Q: The target is a bacterial multi-ubiquitin domain-containing protein: MEREKDQQHDDHGKENVTITIDDNPWTVHRGHHTVAELKTLAGVPLAYDLDRVIDGKFEPLPDDGGVTIKGGEIFISHVKDGSSS

The starting minibinder is: SELAKINRVLDLISTFYLDIDDEDLPDTEIESQINDIQIAIDDIKGIKVSKSSFKESLFLLEDIEKYYKKKGKFKFSKQVKSLRIQLIKIINQ

A model of the two together, with the target as the first chain:
């Protein structure tokens, strides 16, 4: 059985939280993650788009951007549209 | 690497934002996190950075600045504002 805190309180931002990518749960550190990192974690090709689902709406994430993960975030991948926007 | 230095700035700012959302921090911890961000920002001066990469971090710093102003912790609010202004200068270089 894994302890929820395997380090002392002297470090901050090291907590693990759960997110969802394409309906699969993943455990990641809370804090900053790159979009490319999340794609790689979930086996999503880097050429695909990754959207964050917020209040039932899809917010596209820049390929070269990042996200701040608090826990419970939901992401959906999809092939890129042939038009840029 | 330059990417690692950029990512450290992003990580420290996101962590600070989430830490204040999670609990009230003691003043010594606030000072420590502000200092760590200052050091990391100094480390990226002169590096070309993507504006899209830092847009979220600027919003987070603005929210932290407002949070401490609302709490009456004006010293920390001013320090966070200074970090935000320095980061804006780097992004616009």
């Amino acid at each position: 059985m894994e302890r929820e805190k395997d380090q002392q309180h002297d470090d901050h931002g090291k907590e693990n939280v759960t997110i969802t990518i394409d309906d699969n749960p993943w455990t990641v550190h809370r804090g900053h993650h790159t979009v490319a990192e999340l794609k790689t974690l979930a086996g999503v090709p880097l050429a695909y788009d990754l959207d964050r689902v917020i209040d039932g709406k899809f917010e596209p994430l820049p390929d070269d951007g990042g996200v701040t993960i608090k826990g419970g975030e939901i992401f959906i991948s999809h092939v890129k549209d042939g038009s840029s926007s | 690497s330059e990417l690692a230095k950029i990512n450290r700035v992003l990580d420290l700012i996101s962590t600070f934002y989430l830490d204040i959302d999670d609990e009230d921090l003691p003043d010594t911890e606030i000072e420590s996190q502000i200092n760590d961000i200052q050091i990391a920002i100094d480390d990226i001066k002169g590096i070309k950075v993507s504006k899209s990469s830092f847009k979220e971090s600027l919003f987070l710093l603005e929210d932290i600045e407002k949070y401490y102003k609302k709490k009456g912790k004006f010293k920390f609010s001013k320090q966070v504002k200074s970090l935000r202004i320095q980061l804006i200068k780097i992004i616009n270089q």

All structures and binding outcomes here are computed, not measured.

For the first round, gain, loss or no change from Q33→E + D36→N + L60→M in the binder?

A: A predicted loss. Neither design docks convincingly, so contacts cannot explain it. The start remains the parent sequence.

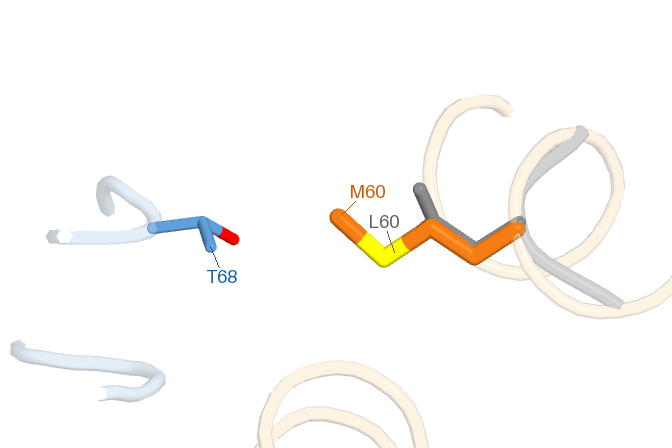
L60→M near target T68, with the old binder laid onto the new pose (old side chain gray, new orange, target residues blue). Dashes in these pictures mark polar contacts in a single prediction; the discussion ignores those that don't recur across predictions.

Q: What is the expected binding outcome of S14→E + Q33→R + S52→H?

A: Probably improved binding, and this becomes the parent sequence. A defined pose appears, with E14 in helix 1 hydrogen-bonding to target T68 and the backbone of target H32. In helix 3, H52 grazes target P62 and D64, while R33 makes no lasting contact. E14 plausibly helps, but its share is not isolated.

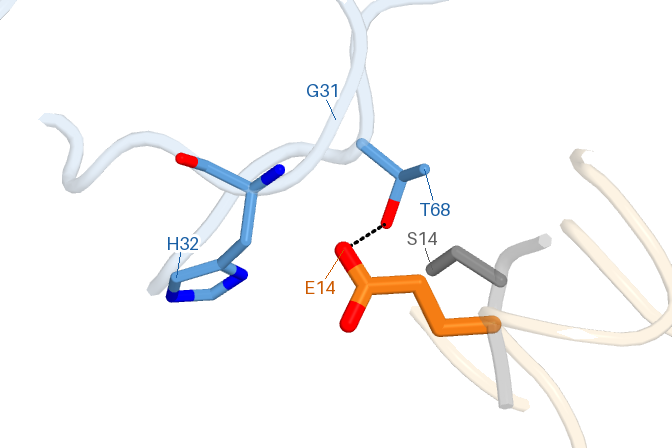
S14→E with target G31, H32 and T68.

Q: How does L18→H + F59→A affect recognition?

A: Predicted recognition suffers badly, and docking becomes uncertain. L18 lay against target R30, G31 and T68, and F59 against target R52 and I54. Polar histidine and tiny alanine presumably cannot replace that hydrophobic cover.

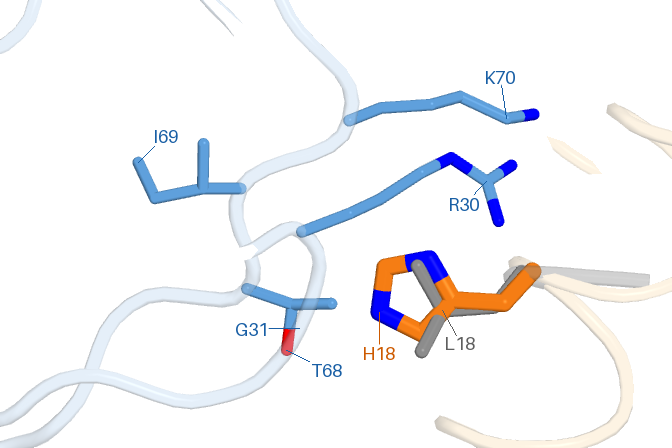
L18→H laid onto the parent's pose, with target R30, G31 and T68.

Q: Gain or loss from E23→P + E56→R?

A: A large predicted loss, with no reliable pose. Binder E56 formed a salt bridge with target R52 and a hydrogen bond to the target's T68 backbone, so arginine would probably be repelled. Position 23 had no stable contact, though proline could distort its loop.

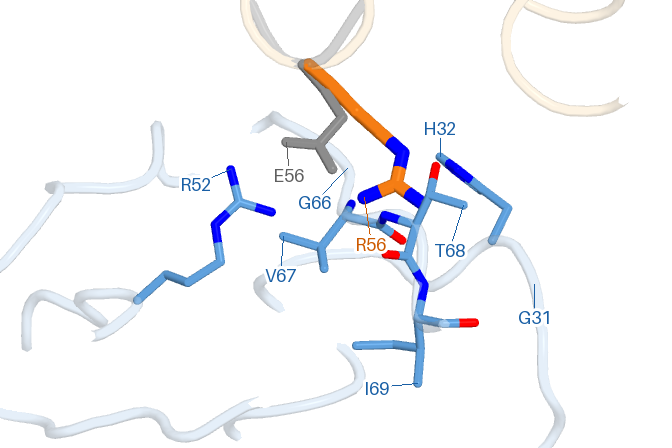
E56→R laid onto the parent's pose, with target R52, V67 and T68.

Q: What is expected from E14→S + E23→K + F59→I?

A: Probably diminished binding. S14 still hydrogen-bonds to target T68, but no longer to the target's H32 backbone. I59 loses hold of target R52 and I54, and K23 stays clear of the interface. The pose shifts, pulling binder Y17 off target T68 and K70.

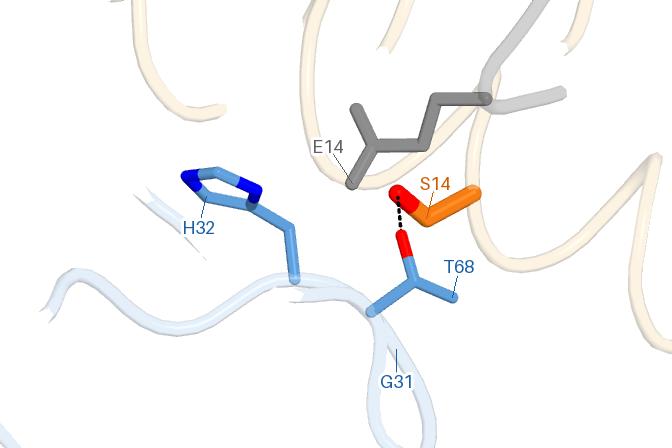
E14→S with target G31, H32 and T68.

Q: What does E14→D + I20→V do to recognition?

A: It suffers greatly in the prediction, leaving no settled pose. Binder I20 had no regular contact. Aspartate keeps E14's charge but may be too short to bridge target H32 and T68.

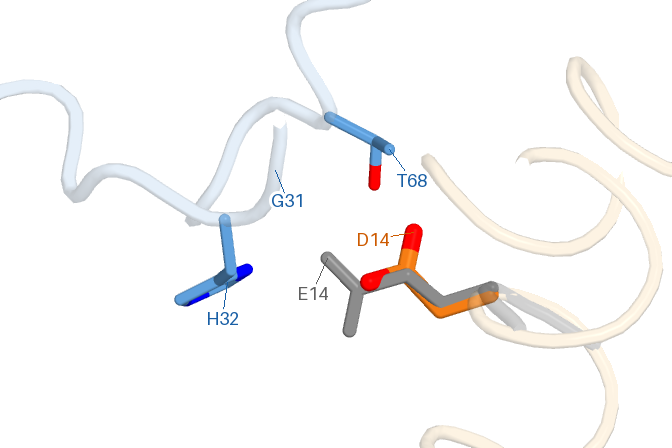
E14→D laid onto the parent's pose, with target H32 and T68.

Q: Gain, loss or no change from K55→F + D63→Q?

A: A large predicted gain, giving a new parent sequence. K55 touched target P62 and hydrogen-bonded to the target's P60 backbone. F55 instead spreads across target E59, L61 and P62, a patch that seems to suit a broad nonpolar ring. Binder E14 now bonds to the side chain of target H32. Q63 stays off the target, although removing a charge could contribute.

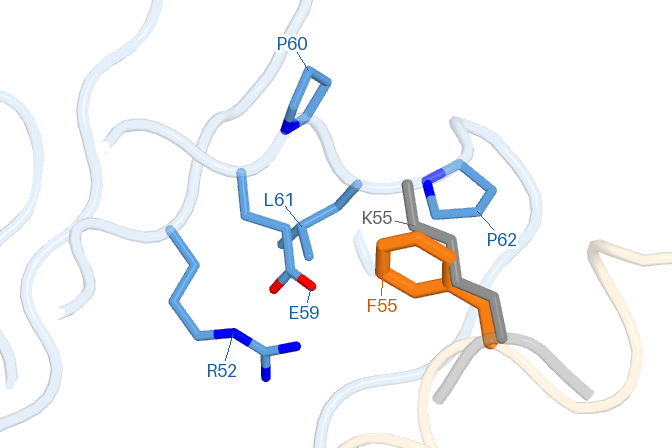
K55→F with target E59, P60, L61 and P62.

Q: What is the expected outcome of R8→S + E56→L + F59→L?

A: Probably much weaker binding, with no dependable pose. Binder R8 made no lasting contact. Leucine cannot reproduce E56's salt bridge to target R52, and may cover target R52 and I54 less well than F59.

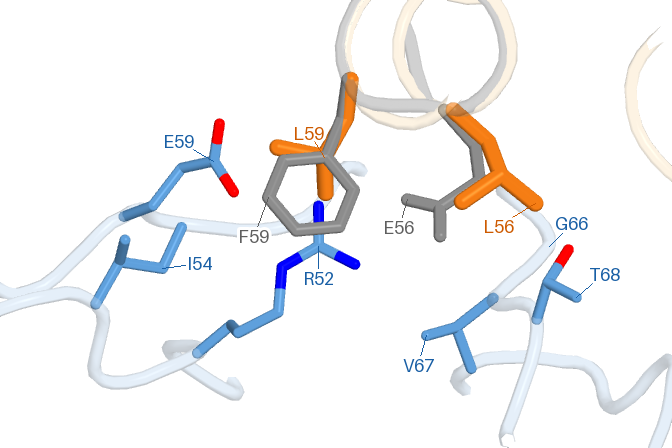
E56→L + F59→L laid onto the parent's pose, with target R52, I54 and T68.

Q: How does recognition respond to D22→N + F59→V?

A: It falls sharply in the model. N22 gives up a salt bridge to target R30, while also removing a like charge near target E15. V59 only brushes target R52, I54 and E59, suggesting it is too small to replace the ring.

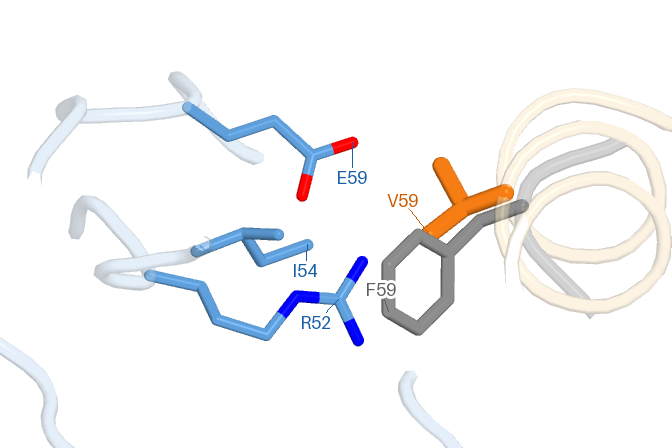
F59→V with target R52, I54 and E59.

Q: Gain or loss from D21→N + F55→I + E56→R?

A: A large predicted loss, and the docking is unresolved. The binder gives up D21's salt bridge to target K70 and F55's ring, and again puts a positive charge opposite target R52. That repulsion is a likely culprit, but is not isolated.

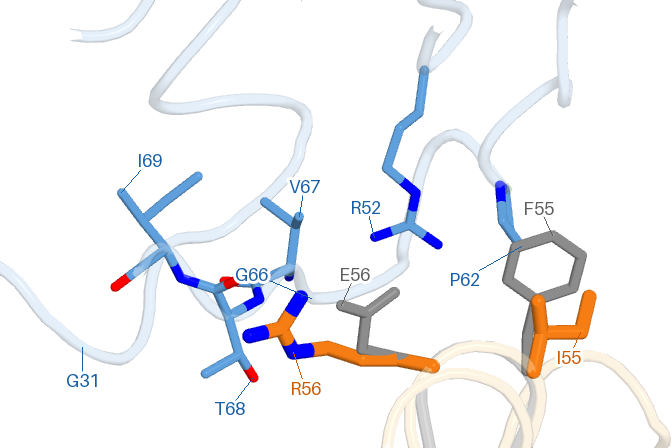
F55→I + E56→R laid onto the parent's pose, with target R52, P62 and T68.

Q: What binding is expected with A4→S + D21→H + D22→N?

A: Probably far weaker, without a credible pose. Binder A4 lay away from the interface, while D21 and D22 paired with target K70 and R30. Losing both acids may matter, though neither is shown to be essential.

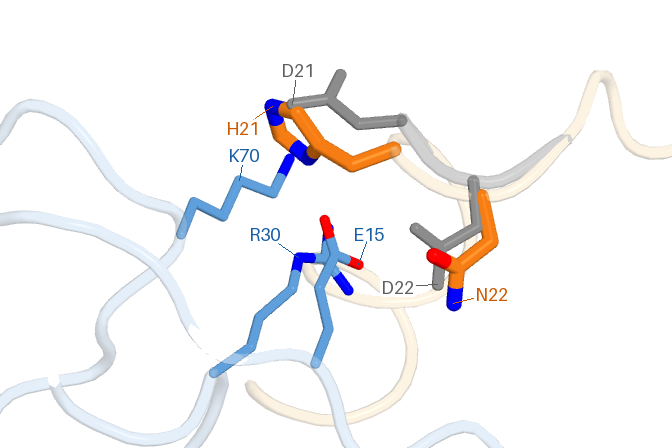
D21→H + D22→N laid onto the parent's pose, with target E15, R30 and K70.

Q: What effect does F55→K + F59→I have on recognition?

A: Predicted recognition suffers heavily. K55 regains its hydrogen bond to the target's P60 backbone but leaves target E59 and L61, and I59 merely skims target R52 and I54. One hydrogen bond apparently cannot make up for two aromatic rings.

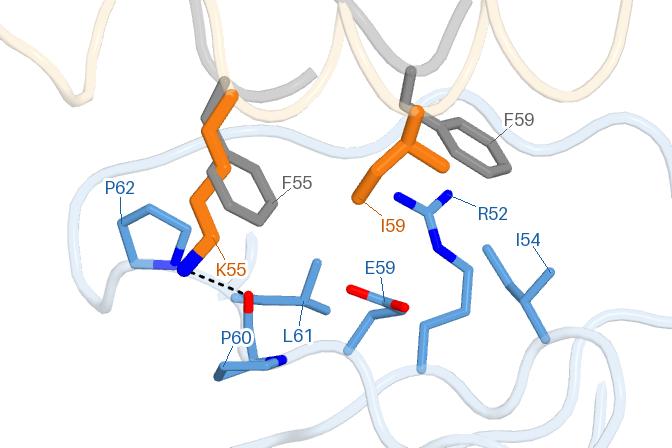
F55→K + F59→I with target R52, I54, P60 and P62.

Q: Gain, loss or no change from D21→S + F55→L?

A: A large predicted loss. S21 still touches target K70, without the salt bridge. L55 reaches only target P62, dropping target E59 and L61, which suggests that being hydrophobic is not enough here.

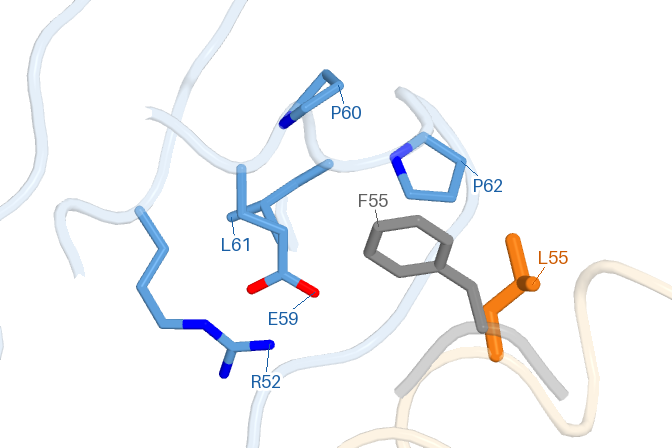
F55→L with target E59, L61 and P62.

Q: What is the expected outcome of Y17→L + I20→F?

A: Probably greatly diminished binding, with no clear pose. Y17 rested on target T68 and K70, and I20 just grazed the same lysine. Leucine may cover too little, or the new ring may crowd that edge.

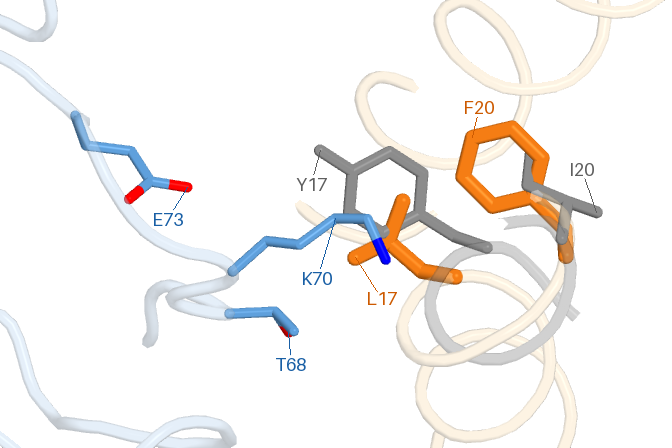
Y17→L + I20→F with target T68, K70 and E73.

Q: How is recognition affected by Y17→D + H52→S + F55→K?

A: It drops steeply in the prediction, and docking is again uncertain. Y17's ring leaves target T68 and K70, while the rings of H52 and F55 leave target P62. Stripping both contact helices at once probably costs too much packing.

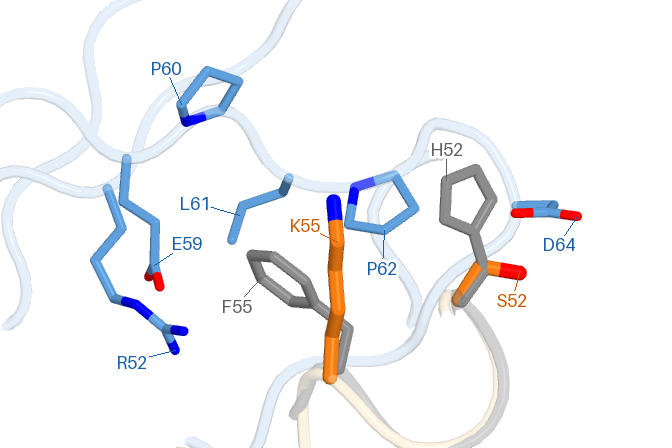
F55→K + H52→S laid onto the parent's pose, with target E59, L61 and P62.

Q: Gain or loss from H52→N + F59→L?

A: A large predicted loss. N52 still meets target P62, but L59 keeps only target I54, losing target R52, and binder F55 slips off target E59. A new salt bridge from binder K66 to target D55 does not compensate. A flat ring may suit the arginine better than leucine does.

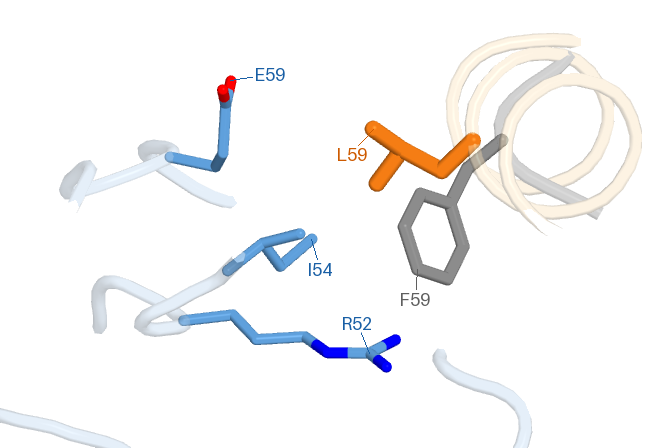
F59→L with target R52, I54 and E59.

Q: What is the expected binding outcome of I20→V + D21→F?

A: Probably improved binding, and both are carried forward. V20 withdraws from target K70, while F21 lies against it and binder L18 now reaches it too. The salt bridges from binder D21 to target K70 and binder D22 to target R30 disappear, as does Y17's backbone hydrogen bond. Packing around the lysine's hydrocarbon stem may outweigh them, though neither substitution was tried alone.

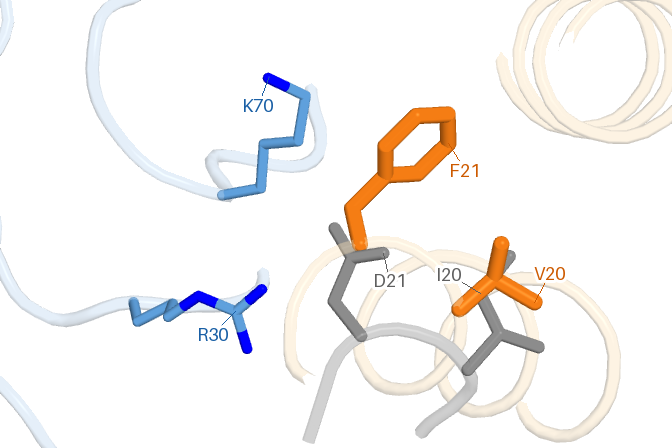
D21→F + I20→V with target R30 and K70.

Q: Which design is best overall?

A: That one, with a confidently modelled interface and predicted binding far better than the start's. It carries S14→E + I20→V + D21→F + Q33→R + S52→H + K55→F + D63→Q: SELAKINRVLDLIETFYLDVFDEDLPDTEIESRINDIQIAIDDIKGIKVSKHSFFESLFLLEQIEKYYKKKGKFKFSKQVKSLRIQLIKIINQ

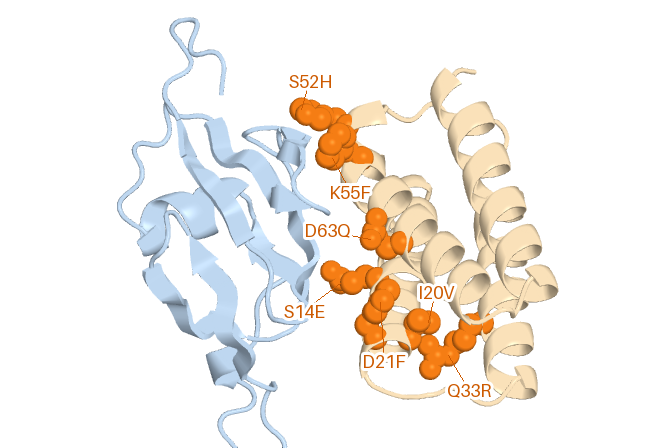
The final complex, target pale blue and binder pale orange, with side chains that differ from the start as orange spheres.

Q: What does this target want from a binder?

A: The predictions favor two helices laying large side chains across its strands and neighboring loops. On binder helix 1, that means glutamate at 14 for hydrogen bonds to target H32 and T68, and Y17, L18 and F21 gathered around target K70. On helix 3, they favor phenylalanine at 55 over target E59, L61 and P62, phenylalanine at 59 over target R52 and I54, and glutamate at 56 to pair with that arginine. Binder H52 and L60 add contacts with target P62 and T68.

They disfavor a positive or nonpolar residue at binder position 56, shorter side chains at 14, and replacing the rings at 17, 55 or 59, even with aliphatic groups. Salt bridges from 21 and 22 appear dispensable when a ring covers target K70. Since substitutions always came in groups, each single-position preference is an inference.